Biochemist: What is the target, and where does the binder sit?

Structural biologist: It is a DUF4019 domain-containing protein from the Pseudomonas syringae group. The binder's first strand pairs with a target strand, while its helix lies against neighbouring helices. All structures and outcomes here come from computation, not experiment.

Biochemist: The target sequence is: MFTCAFNAVADEPYDGIPDALLSKLAVNDYEGAVDSIFSNMKDDQAAQFKAGFLSTAKEWGNYTYSELYRTEAIGSRLVRLTYIIGTDKRPMMLTMTLYKPTQRWDIRGFQFTTKLDEIMKQSVVND

The starting minibinder is: ELVIRFISDDKKAMKRLAKDFQKFAKSLKKQNKKDPDNVILAEVTYEEKKGDDGGPKVTATLVLTFLTAEEAAALN

Predicted structure:
């Protein structure tokens, strides 16, 4: 057996979009994280958004961990992924909506939530 | 086609973010005029409410619509 890393290959599902975003956040590379969201934009088109995102992200602390909390799939082409992201100052929730219209996945939604009572409401699980 | 939303109790940071979203939307509007074959439409909304815990609940939303060349041409 080569490695148990075949589960790490599964860390690249959805054309690697979630992993690309989270890996950039993990090293506080917020510009790189925005690039993973805006793959269909030129750098100069995204520059104003990057500046605003970077300024805002600094207010909420430095990344310490992330954890995939929930996967909500509707069929094989639409999924919502919910992550808890911790910083040295606060927990946060990242929700990504991904859709595969033809051959490749796109981000269709990105929600970042830092208000704790909203995080607690959105994290309720029905098993 | 892409919805970007932030929800926070941090009024100061969110007001700044909303201003940046508005600047971003304005910059896209200028770029659309320069490149009418690659149109990106942007809509910004901002809302301050009292959350269920009594503290602030601030929501900033940016909706981006990426038009195909055919869709952009149909607008002209």

Each design makes swaps in the best binder so far, the parent. Binder Asp53 forms a salt bridge with target Lys115 but lies against like-charged Asp117, and binder Leu64 touches target Phe38. Is binding impaired by D53L with L64Q?

Structural biologist: Yes, it's predicted to be impaired. Leu53 gains a backbone hydrogen bond to target Asp117, but the salt bridge and the Phe38 contact disappear. Either loss could matter.

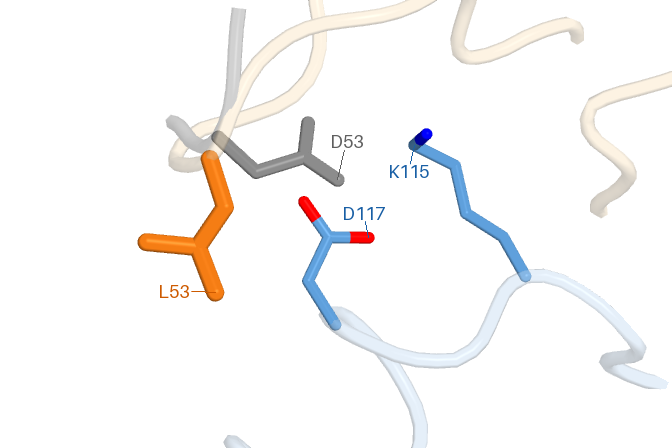
D53L beside target Lys115 and Asp117, with the old side chain gray, the new one orange and target residues blue. Throughout, dashed lines are the polar contacts of just the one model drawn; only those that persist from model to model count as bonds in the text.

Biochemist: Binder Phe24 rests on target Met41, Gln48 and Phe49, and Leu64 on target Phe38. Does F24Y with L64V make this a better binder?

Structural biologist: No, a worse one, as modelled. Tyr24 trades target Phe49 for Gln45, and the shorter Val64 misses Phe38. Both probably weaken hydrophobic packing.

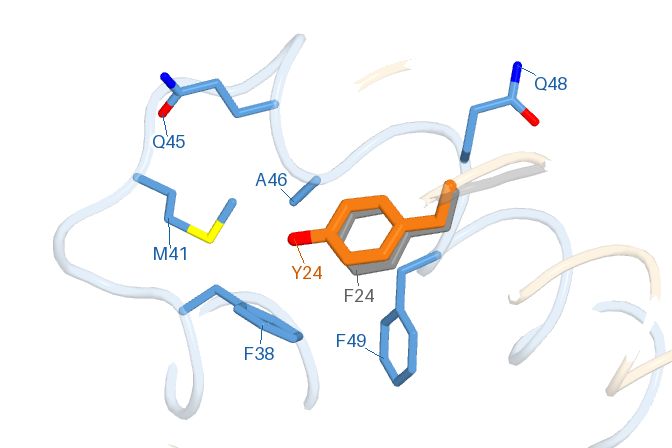
F24Y with target Met41, Gln45, Gln48 and Phe49.

Biochemist: Binder Asp10 sits near target Glu59, and Leu17 grazes target Gly52 and Thr56. Would D10L with L17E make the binder better?

Structural biologist: Probably not; it looks far worse. No reliable bound arrangement is predicted, so contacts can't explain it. Charge at position 17 might disturb the helix's packing.

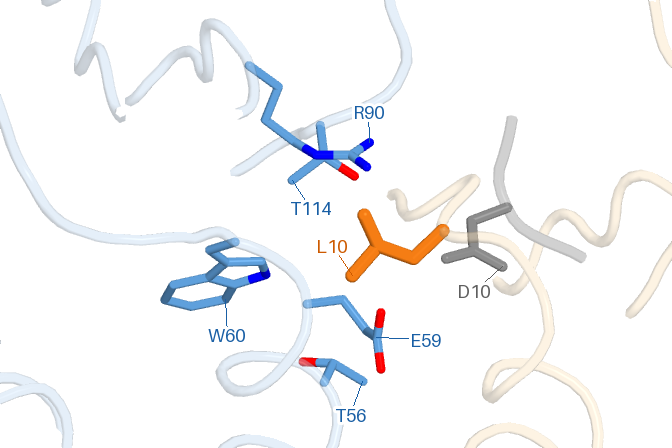
D10L with target Glu59, Trp60 and Arg90.

Biochemist: Binder Phe6 nestles among target Phe53, Trp60, Phe110 and Phe112, while Phe66 touches target Met41. Determine whether binding rises after F6H with F66L.

Structural biologist: No, predicted binding falls sharply. His6 keeps only Trp60, and Leu66 has no lasting contact. Histidine is probably too polar for that aromatic cluster, though either swap may contribute.

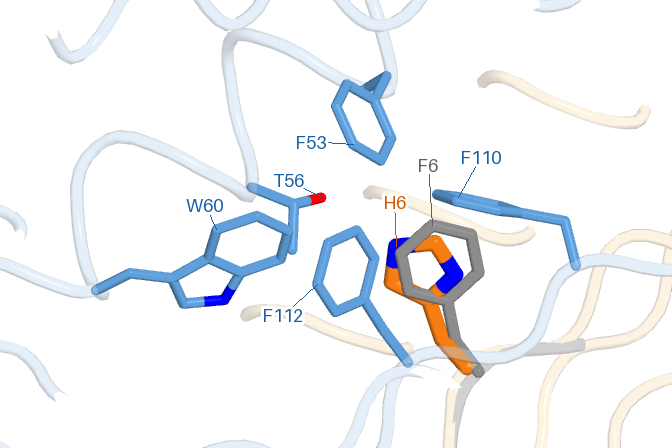
F6H with target Phe53, Trp60, Phe110 and Phe112.

Biochemist: Binder Glu1 brushes target Arg108, and Asp10 lies near the negative charge of target Glu59. Is binding impaired by E1Y with D10F?

Structural biologist: Yes, impaired in the prediction. Phe10 reaches target Arg90, but binder Asp9 loses its salt bridge there, and target Trp60 loses packing. The ring may displace the loop.

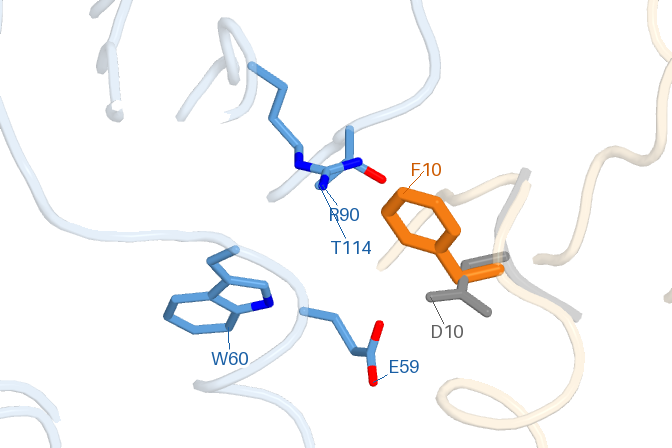
D10F with target Glu59, Trp60 and Arg90.

Biochemist: Binder Ile4 touches target Phe38 and Phe49, and binder Leu62 shares Phe49. Does I4D with L62Y make a better binder?

Structural biologist: No, a far worse one is predicted, with no trustworthy placement on the target. Burying aspartate against aromatic rings is probably costly, and tyrosine may crowd the same patch.

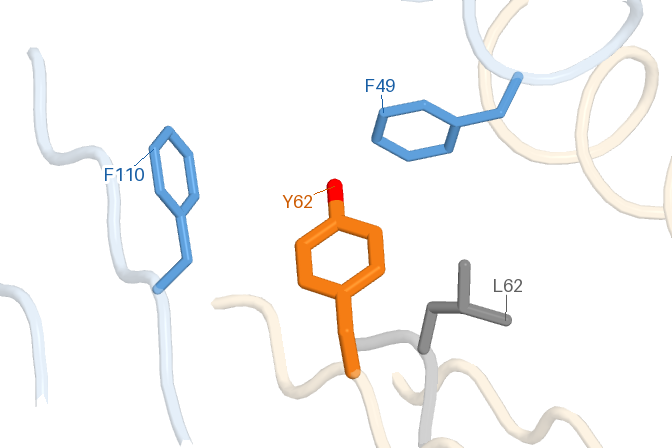
L62Y, laid onto the parent's pose, with target Phe49 and Phe110.

Biochemist: Binder Arg5 pairs its backbone with target Phe110 and Phe112 and touches Gln111; binder Asp35 has no regular partner. Would R5I with D35Y improve the binder?

Structural biologist: Probably not; predicted binding looks unchanged, so the parent stays. Ile5 keeps the pairing. Tyr35 meets target Lys42, Asp44 and Gln45, but binder Gln31 loses its hydrogen bond to Gln45. Gains and losses may cancel.

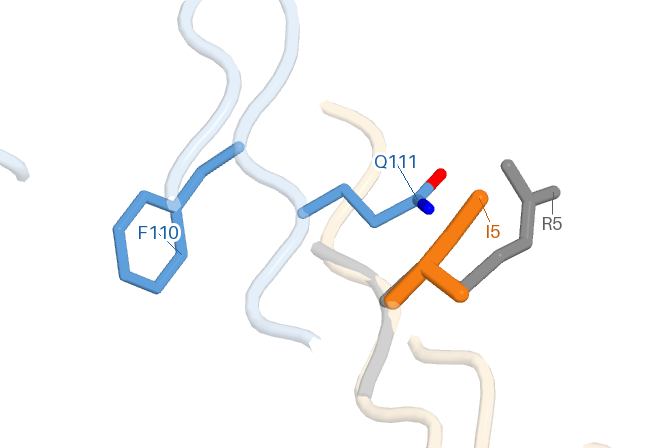
R5I with target Phe110 and Gln111.

Biochemist: Binder Glu1 skims target Arg108, and Phe24 covers target Met41, Gln48 and Phe49. Determine whether binding rises after E1Q with F24M.

Structural biologist: No, computed binding stays about flat. Gln1 remains peripheral, and Met24 keeps all three partners, suggesting that a flexible hydrophobic chain can replace the ring.

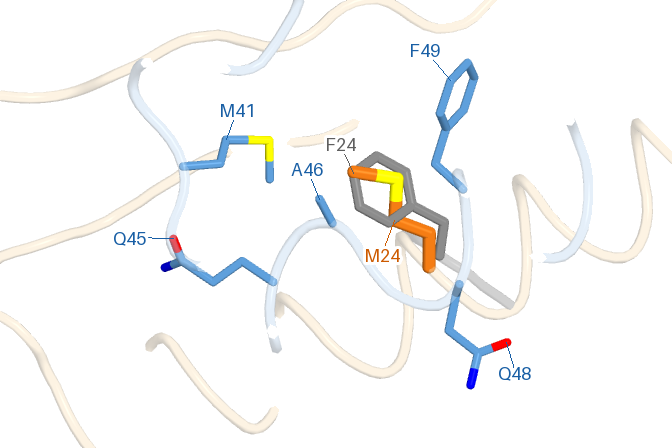
F24M with target Met41, Gln48 and Phe49.

Biochemist: Binder Glu1 only just reaches target Arg108, and binder Asp35 holds nothing on the target. Is binding impaired by E1R with D35A?

Structural biologist: No, it's predicted to be preserved. Arg1 still only grazes Arg108, and Ala35 stays clear. These charges seem to matter little.

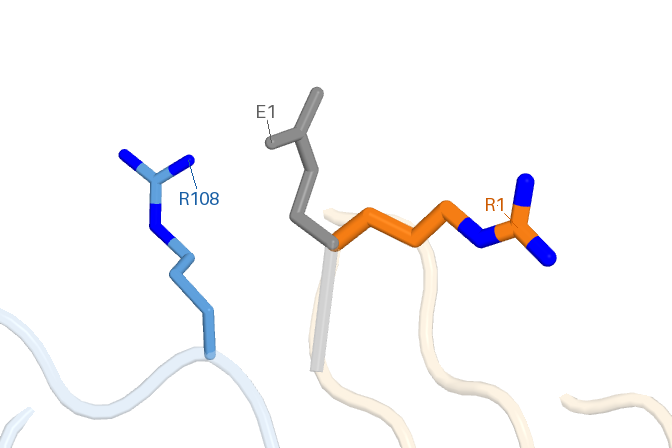
E1R with target Arg108.

Biochemist: Binder Leu17 lightly touches target Gly52 and Thr56, while Asp53 bridges to target Lys115 beside Asp117. Does L17H with D53E make a better binder?

Structural biologist: No, it's much the same in the model. His17 hydrogen-bonds to Thr56, while Glu53 loses the salt bridge and stays near Asp117, perhaps an even trade.

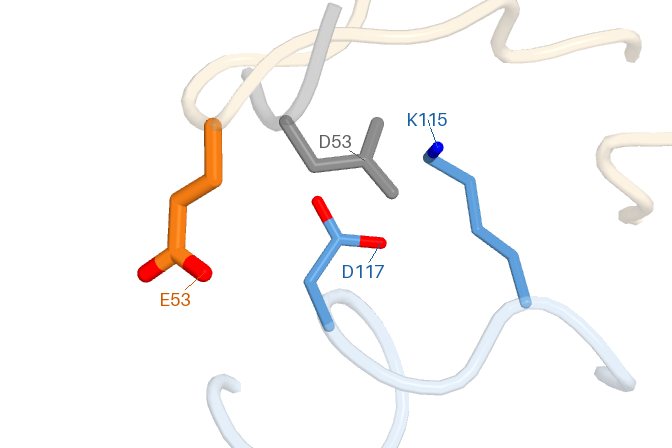
D53E with target Lys115 and Asp117.

Biochemist: Binder Ala13 scarcely reaches target Thr56, Glu59 and Trp60, and Glu1 brushes target Arg108. Would E1S with A13T make the binder better?

Structural biologist: Probably, yes; predicted binding improves, and this becomes the parent. Thr13 now sits against all three residues, while Ser1 stays marginal. Filling that gap is the likelier cause, though the swaps aren't separated.

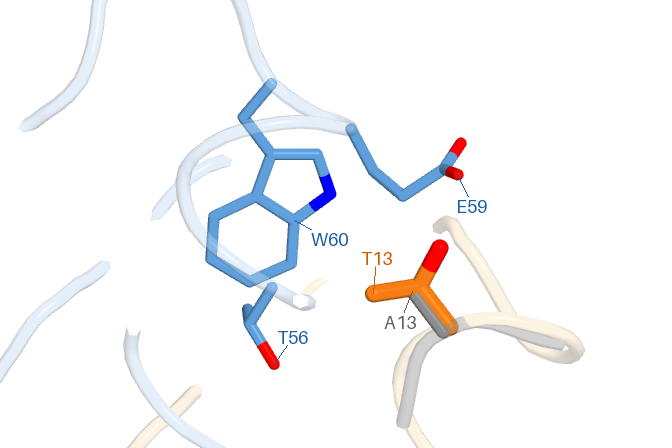
A13T with target Thr56, Glu59 and Trp60.

Biochemist: Binder Asp20 lies on target Gly52, and Ser27 grazes target Gln48. Determine whether binding rises after D20Y with S27V.

Structural biologist: Yes, it's predicted to rise, and both swaps carry forward. Tyr20 covers target Ala51 and Gly52, while Val27 makes only glancing contacts. Those small target residues plausibly leave a flat surface that suits a ring better than a charge.

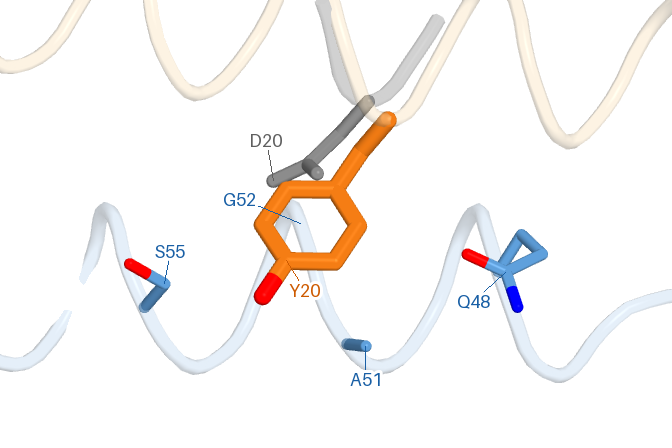
D20Y with target Ala51 and Gly52.

Biochemist: Binder Tyr20 covers that pair, and Phe24 now touches target Met41, Gln45 and Phe49. Is binding impaired by Y20W with F24Y?

Structural biologist: Yes, modelled binding is impaired. Trp20 adds target Gln48, and Tyr24 hydrogen-bonds to the backbone of Gln45 but leaves Met41. The additions may not repay that loss and the cost of burying a hydroxyl.

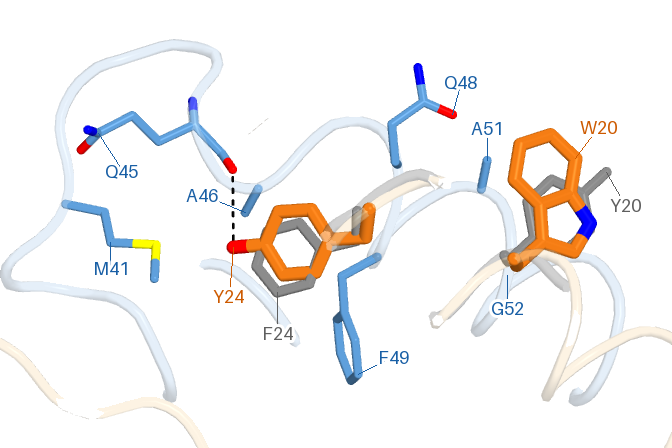
F24Y and Y20W with target Met41, Gln45, Gln48, Phe49 and Gly52.

Biochemist: Binder Ile4 contacts target Phe38, Phe49 and Phe110, and Phe24 contacts target Met41, Gln45 and Phe49. Does I4Y with F24W make a better binder?

Structural biologist: No, a much worse one by prediction. Both larger rings touch more residues, yet binder Leu2 loses target Phe38, and binder Ser8 and Asp10 lose target Trp60. The bulk may lever other parts away.

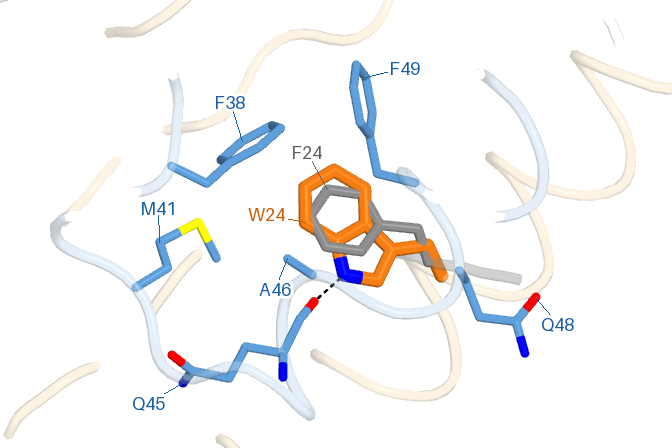
F24W with target Phe38, Met41, Gln45 and Phe49.

Biochemist: Binder Lys11 makes no lasting target contact, and Phe21 rests on target Phe49. Would K11P with F21L make the binder better?

Structural biologist: Probably, yes; the prediction improves, giving a new parent. Leu21 keeps Phe49, Pro11 stays off the target, and binder Arg16 gains a hydrogen bond to the backbone of target Ser55. Proline may steady the helix's start, or leucine may fit more easily; the contacts don't settle it.

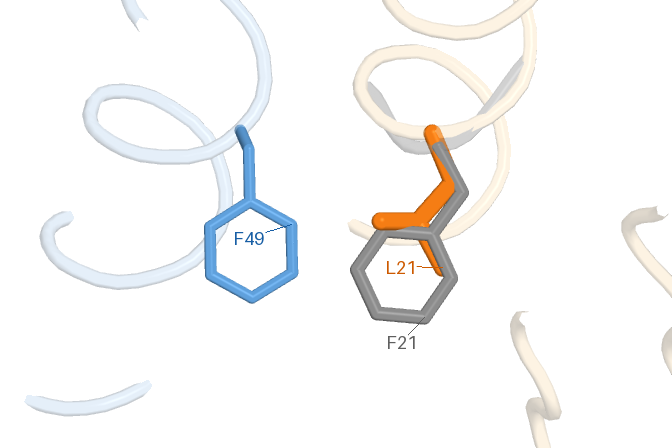
F21L with target Phe49.

Biochemist: Binder Leu2 touches target Phe38, Ile107 and Arg108, and Phe6 touches target Phe53 and Phe112. Determine whether binding rises after L2D with F6M.

Structural biologist: No, it's computed to fall. Met6 keeps both partners and adds target Thr56 and Trp60, but Asp2 retains only Arg108. Losing leucine's hydrophobic cover probably hurts, and losing the ring may too.

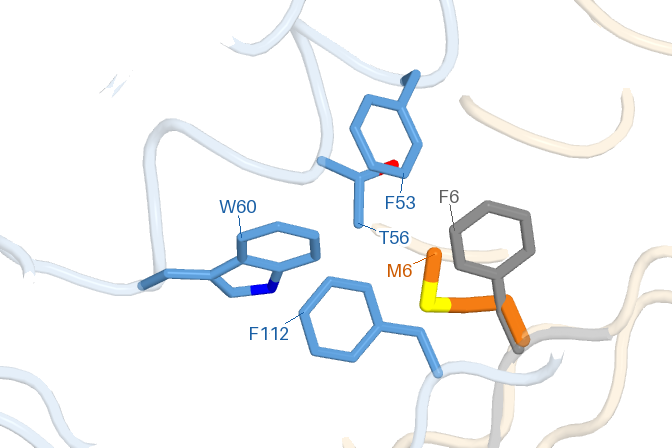
F6M with target Phe53, Thr56, Trp60 and Phe112.

Biochemist: Binder Ile40 and Phe66 both lean on target Met41. Is binding impaired by I40V with F66M?

Structural biologist: Yes, it's expected to be impaired. Neither replacement holds Met41, presumably because the smaller side chains leave a gap.

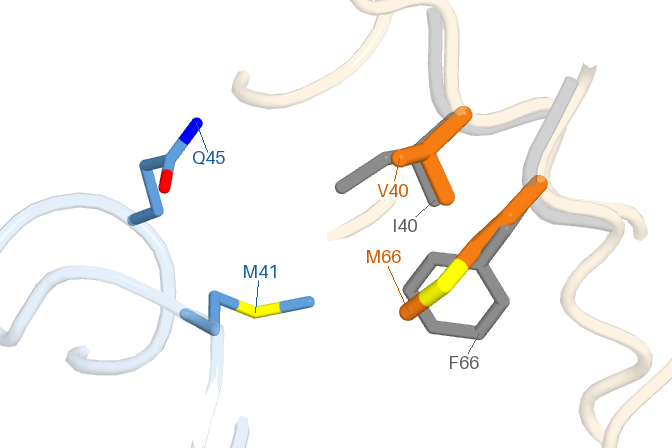
I40V and F66M with target Met41 and Gln45.

Biochemist: Binder Arg5 pairs with the target strand and touches its Gln111, while Leu17 rests on target Gly52. Does R5I with L17I make a better binder?

Structural biologist: No, a far worse one in the prediction. Both positions keep their partners, so the contacts offer little explanation. Isoleucine's branching near the backbone may suit the helix poorly, though D35Y could have masked a cost of R5I earlier.

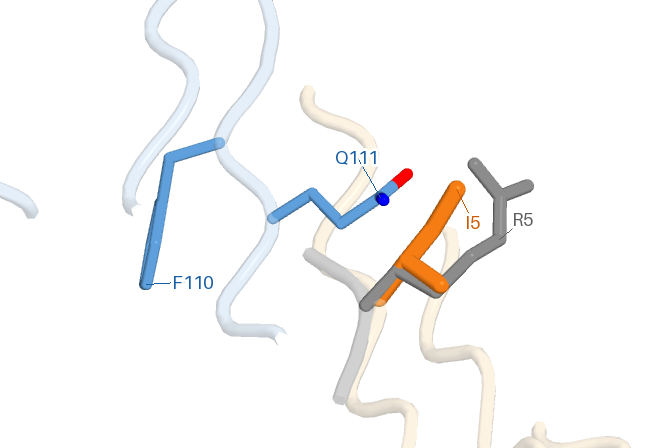
R5I beside target Phe110 and Gln111.

Biochemist: Binder Ile7 pairs with the target strand and touches its Gln111 and Thr113, plus Glu118 beyond. Binder Phe24 meets target Met41, Gln45, Gln48 and Phe49. Would I7V with F24Y improve the binder?

Structural biologist: Probably not; predicted binding looks worse. Val7 keeps the backbone bonds but loses Glu118, and Tyr24 loses Met41 and Gln45. Every design with Tyr24 gives up Met41 or Phe49, suggesting a poor fit, although it always comes with another swap.

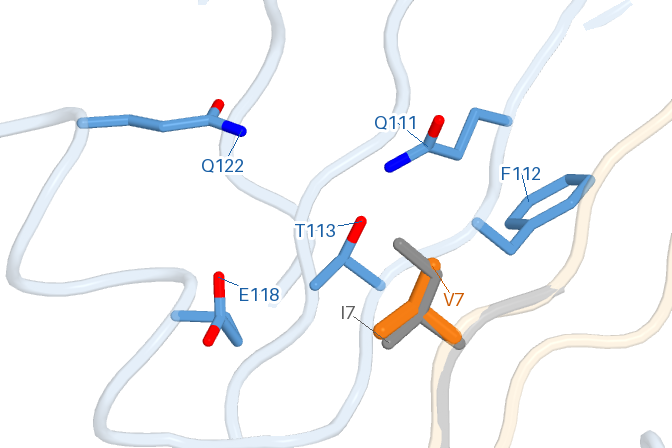
I7V with target Gln111, Thr113 and Glu118.

Biochemist: Which design comes out best overall?

Structural biologist: The one carrying E1S, K11P, A13T, D20Y, F21L and S27V. It is predicted to bind far better than the start, with a confidently modelled interface.

Its sequence is: SLVIRFISDDPKTMKRLAKYLQKFAKVLKKQNKKDPDNVILAEVTYEEKKGDDGGPKVTATLVLTFLTAEEAAALN

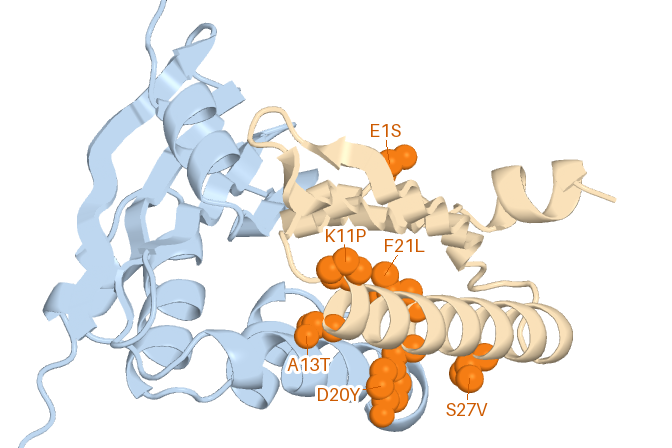
The whole final complex, with the target pale blue, the binder pale orange and side chains that differ from the start as orange spheres.

Biochemist: So what does this target want from a binder?

Structural biologist: The predictions favor a strand whose backbone, at binder positions 3, 5 and 7, pairs with target Arg108, Phe110, Phe112 and Thr114. Hydrophobic Leu2, Ile4 and Phe6 on that strand cover the target's aromatic patch, and binder Ile7 reaches target Glu118. Binder Leu21, Phe24, Ile40, Leu62, Leu64 and Phe66 complete the packing around target Phe38, Met41 and Phe49, with methionine apparently tolerated at 24.

Along the binder helix, they favor threonine at 13 against target Thr56, leucine at 17, and tyrosine at 20 over target Ala51 and Gly52. At the rim, binder Arg16, Asp52, Asp53 and Lys57 form salt bridges with target Glu59, Lys121, Lys115 and Glu118, respectively.

They disfavor charged or polar replacements at binder positions 2, 4, 6 and 64, smaller side chains at 40, 64 and 66, tyrosine or tryptophan at 24, hydrophobic replacements for Asp10, and glutamate or isoleucine at 17. Because the swaps come in pairs, each single-position preference is an inference. Overall, the predictions favor a snug hydrophobic fit over bulk that merely touches more residues.